A leucine in a helix near the N-terminus of the target, the F4B subunit of Rhizobium formate dehydrogenase, lies at the center of the site, where side chains from several loops of the starting nanobody meet. All structures and binding outcomes described here are computed rather than measured.

Target sequence: MSGHHHDAEAFLALVEQKRGQDTQRTPIQAAILTALELGIANDSRTFSRLLGISHALVLRELTALTERGDALHIVKRDERTLRTHYEPLAGAHPRTACINI

Starting nanobody: QVQLQESGGGLVQAGGSLRLSCTVSGRIYDLAAMGWFRQAAGKGREFVAAMIWSSGRTYHTDSVKGRFTISKDSAKNTMYLQMNSLKPEDTAVYYCAHMDLGISVRSASNYDNWGQGTQVTVSS

Predicted structure:
Amino acid sequence: MSGHHHDAEAFLALVEQKRGQDTQRTPIQAAILTALELGIANDSRTFSRLLGISHALVLRELTALTERGDALHIVKRDERTLRTHYEPLAGAHPRTACINI
Amino acid sequence: QVQLQESGGGLVQAGGSLRLSCTVSGRIYDLAAMGWFRQAAGKGREFVAAMIWSSGRTYHTDSVKGRFTISKDSAKNTMYLQMNSLKPEDTAVYYCAHMDLGISVRSASNYDNWGQGTQVTVSS
């Protein structure tokens, strides 16, 4: 927990930069995209754990982000847990290594 | 679902000190920001100070740097603003505020939850 302070501040700076590129995104939406680009999370449960944000809130923000349809798309969703996997749309730097089938 | 309650305001002479408290009901996420803003009569809300909850990283507006200190007591879910060397220009209603993810912490529009405010009056 304490060993993440440097990483957390660097992450937040990147999120702020990402949000500045599209001010219609909420801070959490920008954080989802930032974590995806960094390859540290590509599903809702992993993102929820890493950021300490409730899974329900992550799912709500992810739904809003996908409704715009310009940054990422849903790959699969676990019907029981609602854990939702996503990847960047074409033209971003896709990271399919985190989606092992 | 975060609710905020400020306390500790009052009347004080110039050069004096006050400590404001903001008690939070509900969950404060690790990367959340808690902030202090103030509003003088006839003006908009002005950024005073903020902190990232888990890391304790702090931000202050220039006019209060060195005089005001933001801190927390995690066990009490409470944020503080220690205000020293108070000036008449510090007279305002002080608000605490919260946002789930602490980016652009100086901008009032990013904060989702606000307290009702506490009056600080600094007399000459």
């Amino acid at each position: 927990m304490s060993g993440h302070h440097h990483d957390a501040e660097a992450f937040l700076a990147l999120v702020e930069q990402k949000r500045g590129q599209d001010t219609q995104r909420t801070p959490i939406q920008a954080a989802i995209l930032t974590a995806l680009e960094l390859g540290i999370a590509n599903d809702s449960r992993t993102f929820s754990r890493l950021l300490g944000i409730s899974h329900a809130l992550v799912l709500r923000e992810l739904t809003a982000l996908t409704e715009r349809g310009d940054a990422l798309h849903i790959v699969k969703r676990d019907e029981r847990t609602l854990r939702t996997h996503y990847e960047p749309l074409a033209g971003a730097h896709p990271r399919t290594a985190c989606i092992n089938i | 679902q975060v609710q905020l309650q400020e306390s500790g305001g009052g009347l004080v002479q110039a050069g004096g000190s006050l400590r404001l408290s903001c008690t939070v009901s509900g969950r404060i996420y690790d990367l959340a920001a808690m902030g202090w803003f103030r509003q003088a009569a006839g003006k908009g809300r002005e950024f005073v100070a903020a902190m990232i909850w888990s890391s304790g990283r702090t931000y202050h507006t220039d006019s209060v740097k060195g005089r005001f200190t933001i801190s927390k007591d995690s066990a009490k879910n409470t944020m503080y603003l220690q205000m020293n060397s108070l000036k008449p220009e510090d007279t305002a209603v002080y608000y605490c505020a919260h946002m789930d993810l602490g980016i652009s912490v100086r901008s009032a529009s990013n904060y989702d939850n606000w307290g009702q405010g506490t009056q600080v009056t600094v007399s000459s």

Numbering is sequential along each chain and follows no antibody scheme. Substitutions are always in the binder.

## Design 1: D100Y/I103V

Compared with the starting nanobody, D100Y/I103V in CDR3 is predicted to enhance affinity. D100 only grazes target I28 and L57, whereas Y100 packs against L57. V103 keeps the isoleucine's contacts with target L12, V15 and P27 but no longer reaches R19. An aromatic ring probably suits these nonpolar neighbors better than a carboxylate, though either substitution could contribute. Both are carried forward.

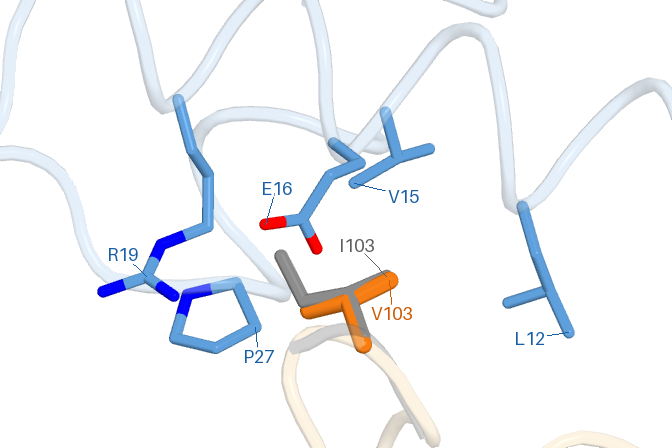
I103V, with the old side chain in gray, the new one in orange, and target L12, V15, E16, R19 and P27 in blue. In every panel, a dashed line is a polar contact in that particular model; the discussion ignores those that don't recur across predictions.

## Design 2: L31I/Y100F

With L31I/Y100F in place, predicted binding is about the same as for the best design so far. In CDR1, I31 meets target A8, L12 and L51, as the leucine does. F100 trades target L57 for G52 and I53, while binder S104 loses its hydrogen bonds to target E16. The tyrosine hydroxyl may be dispensable, but neither substitution is kept.

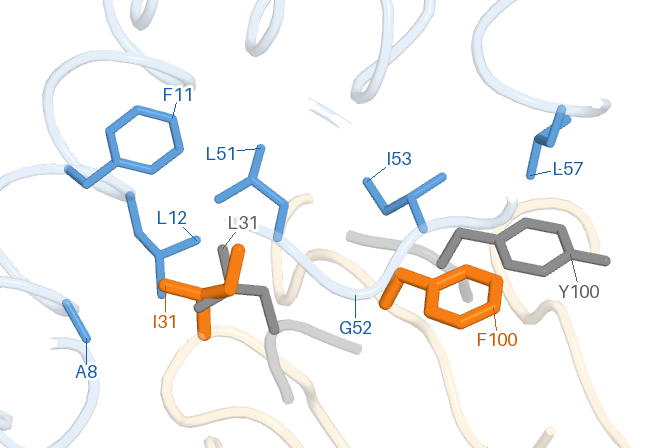
L31I/Y100F, shown with target A8, L12, L51, G52, I53 and L57.

## Design 3: L101F/V103L

L101F/V103L is predicted to be strongly unfavorable and is set aside. In the best design so far, binder L101 rests on target P27, I28 and I53, and V103 on L12, V15 and P27. The variant yields no reliable model of the complex, so its contacts are unknown. Both replacements are hydrophobic but larger, which suggests crowding.

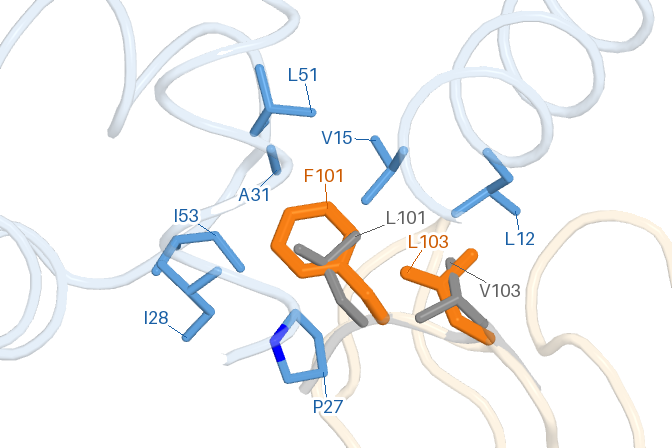
L101F/V103L, shown with target L12, V15, P27, I28, A31 and I53.

## Design 4: A32N/I52R/S104G

Predicted binding after A32N/I52R/S104G is greatly improved. In CDR2, R52 preserves the isoleucine's packing on target L12 and adds a salt bridge to E9. Arginine suits such a boundary, since its aliphatic stem can cover a leucine while its charged tip reaches a glutamate.

G104 gives up the serine's hydrogen bonds to target E16, and binder position 32 has no persistent contact before or after. Elsewhere, binder S55 gains contact with target E9, and L101 with target A31. The salt bridge is the likeliest explanation, although its effect is not isolated. All three substitutions are carried forward.

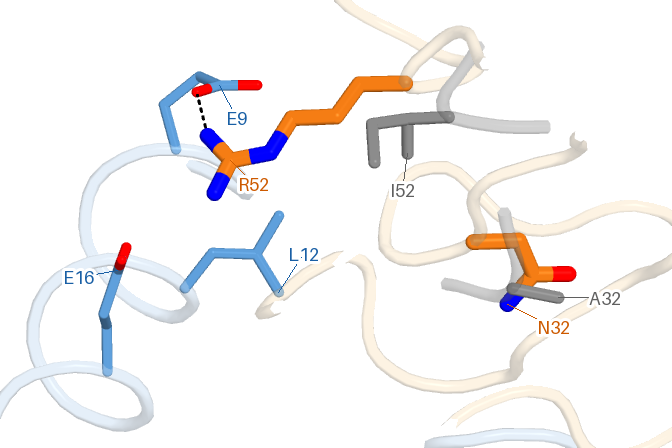
I52R and A32N, shown with target E9, L12 and E16.

## Design 5: Y29G/D112L

Introduced into the best design so far, Y29G/D112L produces no net change in predicted binding. Removing the CDR1 tyrosine loses its contact with target G52. In CDR3, L112 packs against target L57, where the aspartate only brushes I28. The effects may cancel, or both may be minor. Neither substitution is retained.

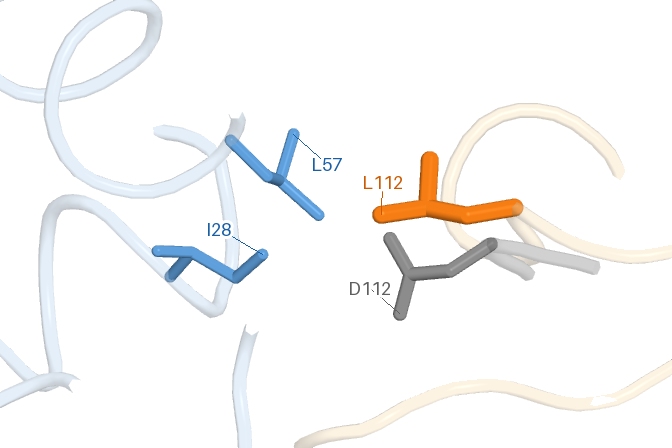
D112L, shown with target I28 and L57.

## Design 6: Y100D/V103I

The prediction for Y100D/V103I is a large reduction in binding. D100 still touches target I53 but loses the tyrosine's contact with L57. I103 adds target R19 to the valine's contacts, while binder N110 loses target P27. This reverses design 1 and supports the same preference in a new background, again without separating the positions. Y100 and V103 stay.

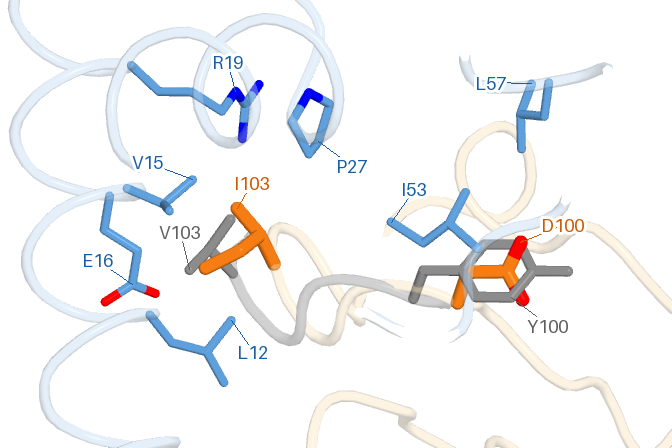
V103I and Y100D, shown with target L12, V15, E16, R19, P27, I53 and L57.

## Design 7: L101W/V103E

Relative to the best design so far, L101W/V103E is predicted to reduce affinity sharply. Binder L101 occupies a hydrophobic pocket formed by target F11, P27, I28, A31 and L51, and V103 lies against L12, V15, E16 and P27. The variant has no dependable placement on the target. Tryptophan may overfill the pocket, and glutamate would bring negative charge to a largely nonpolar patch beside target E16. The pair is dropped.

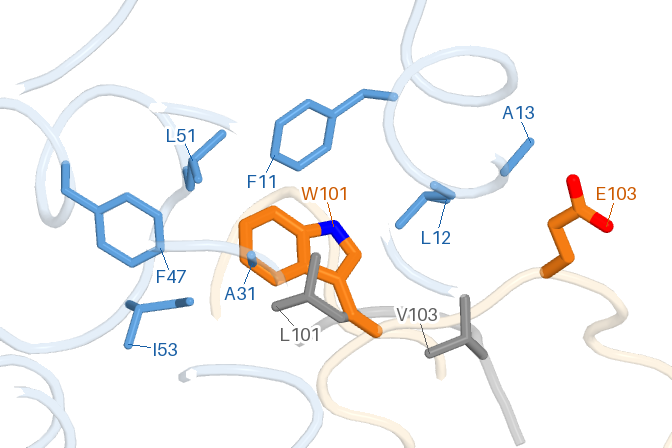
L101W/V103E, shown with target F11, L12, A31, F47, L51 and I53.

## Design 8: D30S/R52I/V103I

With D30S/R52I/V103I in place, the binder is expected to bind far more weakly, and the design is not kept. Binder D30 only skims target A8, but R52 bridges to E9 and covers L12, and V103 sits on the neighboring hydrophobic patch. No trustworthy complex emerges. Losing the bridge is a plausible cause, although the other substitutions may contribute.

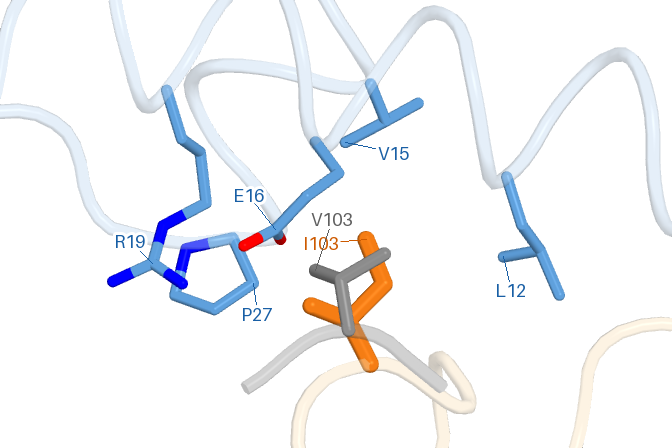
V103I, shown with target L12, V15, E16, R19 and P27.

## Design 9: R52I/L101F

R52I/L101F is predicted to be unfavorable. I52 cannot form the salt bridge to target E9 and scarcely reaches L12. F101 keeps the leucine's pocket contacts and extends to target F47 and I53, while binder L31 loses target L51. Phenylalanine can therefore fit in this model, so its size alone may not explain design 3. Its wider contacts apparently do not make up for the missing arginine, and neither substitution is adopted.

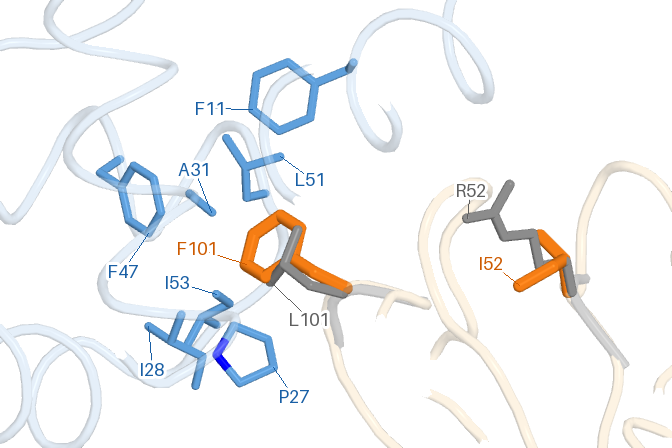
L101F and R52I, shown with target F11, P27, I28, A31, F47, L51 and I53.

## Design 10: L31I/S55L/Y100R

Predicted binding after L31I/S55L/Y100R is greatly reduced. In the best design so far, binder L31 packs against target A8, F11, L12 and L51, S55 hydrogen-bonds to E9, and Y100 covers I53 and L57. The variant cannot be placed with confidence and is discarded. Because L31I is tolerated in design 2, the likelier causes are the lost serine hydroxyl and a charged side chain facing nonpolar target residues.

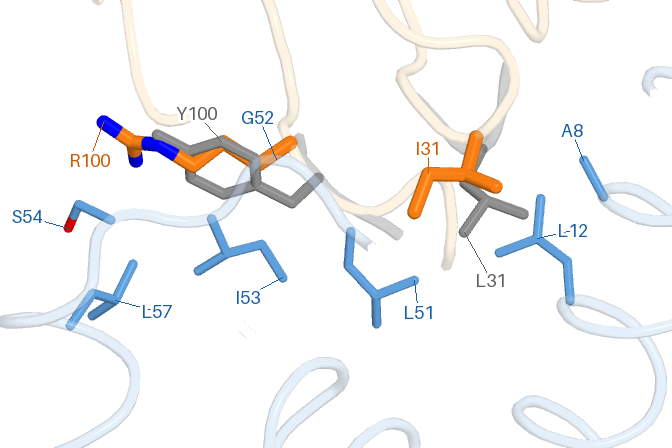
Y100R and L31I, shown with target A8, L12, L51, G52, I53 and L57.

## Design 11: Y29M/R52H

Introduced into the best design so far, Y29M/R52H produces a predicted loss in binding. M29 preserves the tyrosine's contact with target G52. H52 hydrogen-bonds to target E9 but lacks the arginine's salt bridge and its packing on L12. Histidine is shorter and mostly uncharged at neutral pH, which probably accounts for the loss. The pair is not retained.

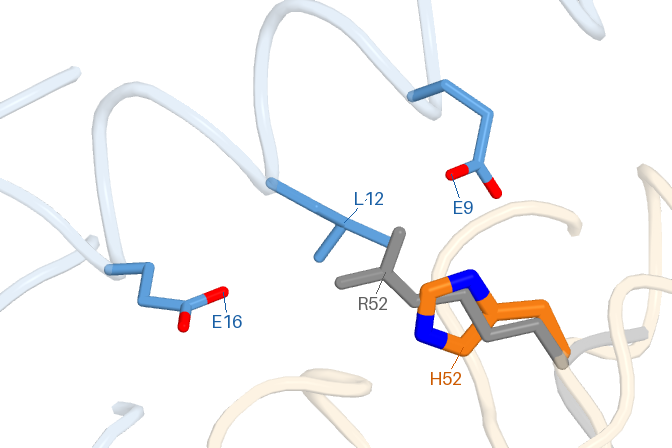
R52H, shown with target E9, L12 and E16.

## Design 12: L101P/G104K

The prediction for L101P/G104K is much weaker binding, and the pair is set aside. Binder L101 fills the hydrophobic pocket, whereas G104 lies only loosely against target R19. The variant gives no credible complex. Proline would fill less of the pocket and constrain CDR3, and lysine would place a positive charge near target R19. Either could be responsible.

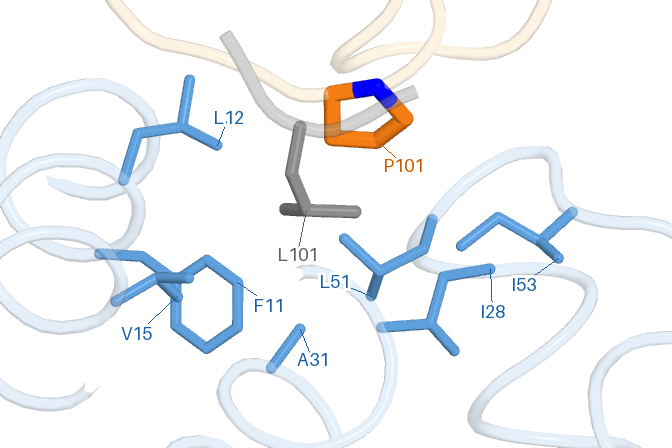
L101P, shown with target F11, L12, I28, A31, L51 and I53.

## Design 13: Y100S/N110P

Compared with the best design so far, Y100S/N110P is predicted to lower affinity substantially. S100 retains target I53 but not L57, and P110 loses the asparagine's contact with target P27. Serine probably covers too little of the surface occupied by the tyrosine ring, and proline may also reshape CDR3. Neither substitution is kept.

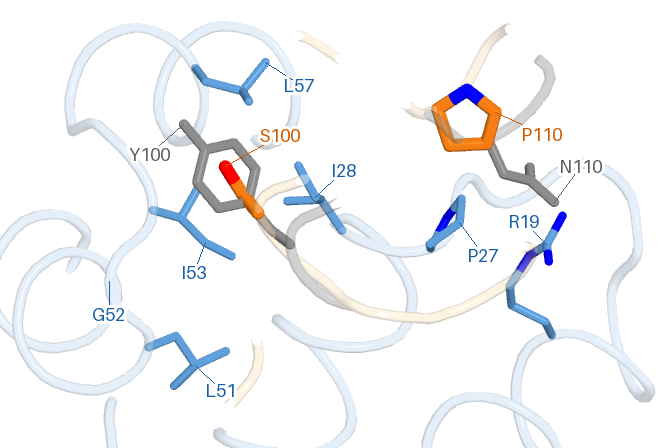
Y100S/N110P, shown with target P27, I28, I53 and L57.

## Design 14: Y29S/S54G

With Y29S/S54G in place, the binder is expected to bind better. S29 gives up the tyrosine's contact with target G52. In CDR2, G54 brushes target H5, where the serine brushes A8 and E9. Binder L101 gains target L12, while L31 loses target L51. These contacts do not clearly explain the gain, though glycine may ease the CDR2 turn. Both substitutions are carried forward.

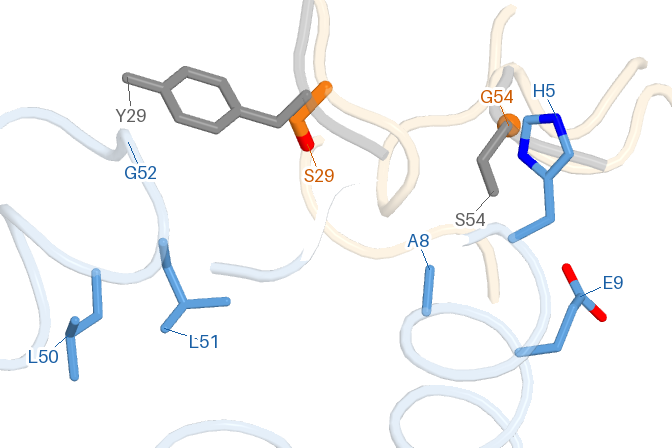
S54G and Y29S, shown with target H5, A8, E9, L51 and G52.

## Design 15: Y100I/G102V/G104R

Y100I/G102V/G104R is predicted to be highly unfavorable. I100 keeps target I53 but loses L57. V102 packs against target L12, which the glycine barely reaches, and R104 loses even the glycine's light contact with E16 and R19. Binder R52 and L101 both lose target L12, and L101 also loses F11, although new contacts appear elsewhere. The valine may displace these neighbors, and a hydrophobic side chain alone may not replace the ring at position 100. The design is dropped.

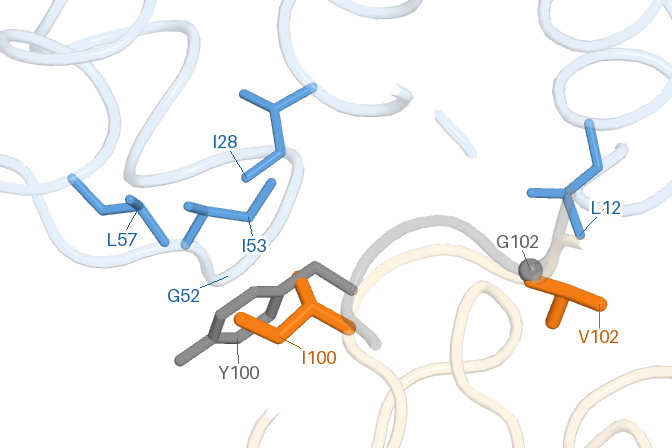
Y100I and G102V, shown with target L12, I28, G52, I53 and L57.

## Design 16: L31P/R52Y

Predicted binding after L31P/R52Y is greatly reduced. P31 keeps target L12 but loses the leucine's contacts with A8 and F11. Y52 makes no lasting contact in place of the arginine's hold on target E9 and L12, and binder L101 loses target F11. Binder R57 forms a salt bridge to E9 instead, which apparently does not compensate for these losses. The pair is not kept.

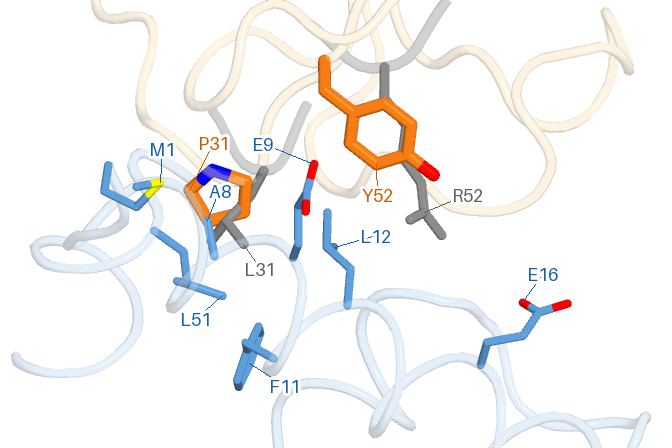
L31P/R52Y, shown with target A8, E9, F11 and L12.

## Final design and requirements of the site

The best design overall is design 14, which carries Y29S/A32N/I52R/S54G/D100Y/I103V/S104G. Its interface is modelled with confidence, and it is predicted to bind far better than the starting nanobody.

Final nanobody: QVQLQESGGGLVQAGGSLRLSCTVSGRISDLNAMGWFRQAAGKGREFVAAMRWGSGRTYHTDSVKGRFTISKDSAKNTMYLQMNSLKPEDTAVYYCAHMYLGVGVRSASNYDNWGQGTQVTVSS

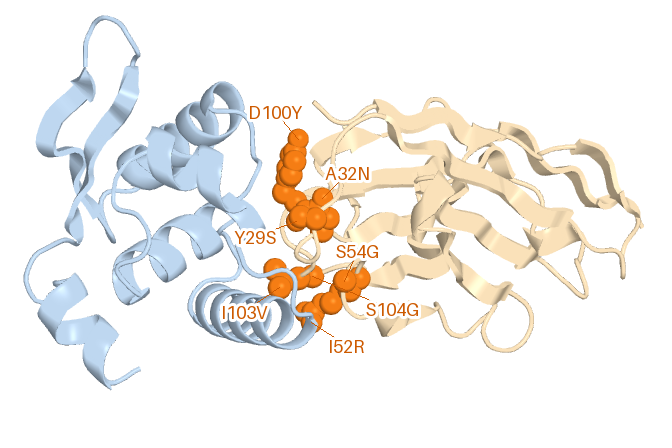
The whole final complex, with the target in pale blue, the binder in pale orange, and side chains that differ from the start as orange spheres.

The predictions favor a hydrophobic center with polar contacts at its edge, although no substitution is tested alone. In the center, they favor binder L101 in the pocket of target F11, L12, P27, I28 and A31, and a compact V103 against L12, V15 and P27. Binder position 31 suits leucine, or possibly isoleucine, against target A8 and L12. Position 100 suits an aromatic ring near target I53 and L57.

At the edge, the predictions favor binder R52, which both pairs with target E9 and covers L12, supported by the hydrogen bond from binder S55 to E9. Binder N110 rests against target P27. Small residues are compatible with binder positions 29, 54, 102 and 104, and hydrogen bonds to target E16 appear dispensable.

The predictions disfavor designs that replace binder R52 or L101, enlarge V103, remove the ring at position 100, or put long basic side chains at 104. Designs with proline at binder position 31, 101 or 110 also fare poorly, and added contacts do not by themselves signal better predicted binding.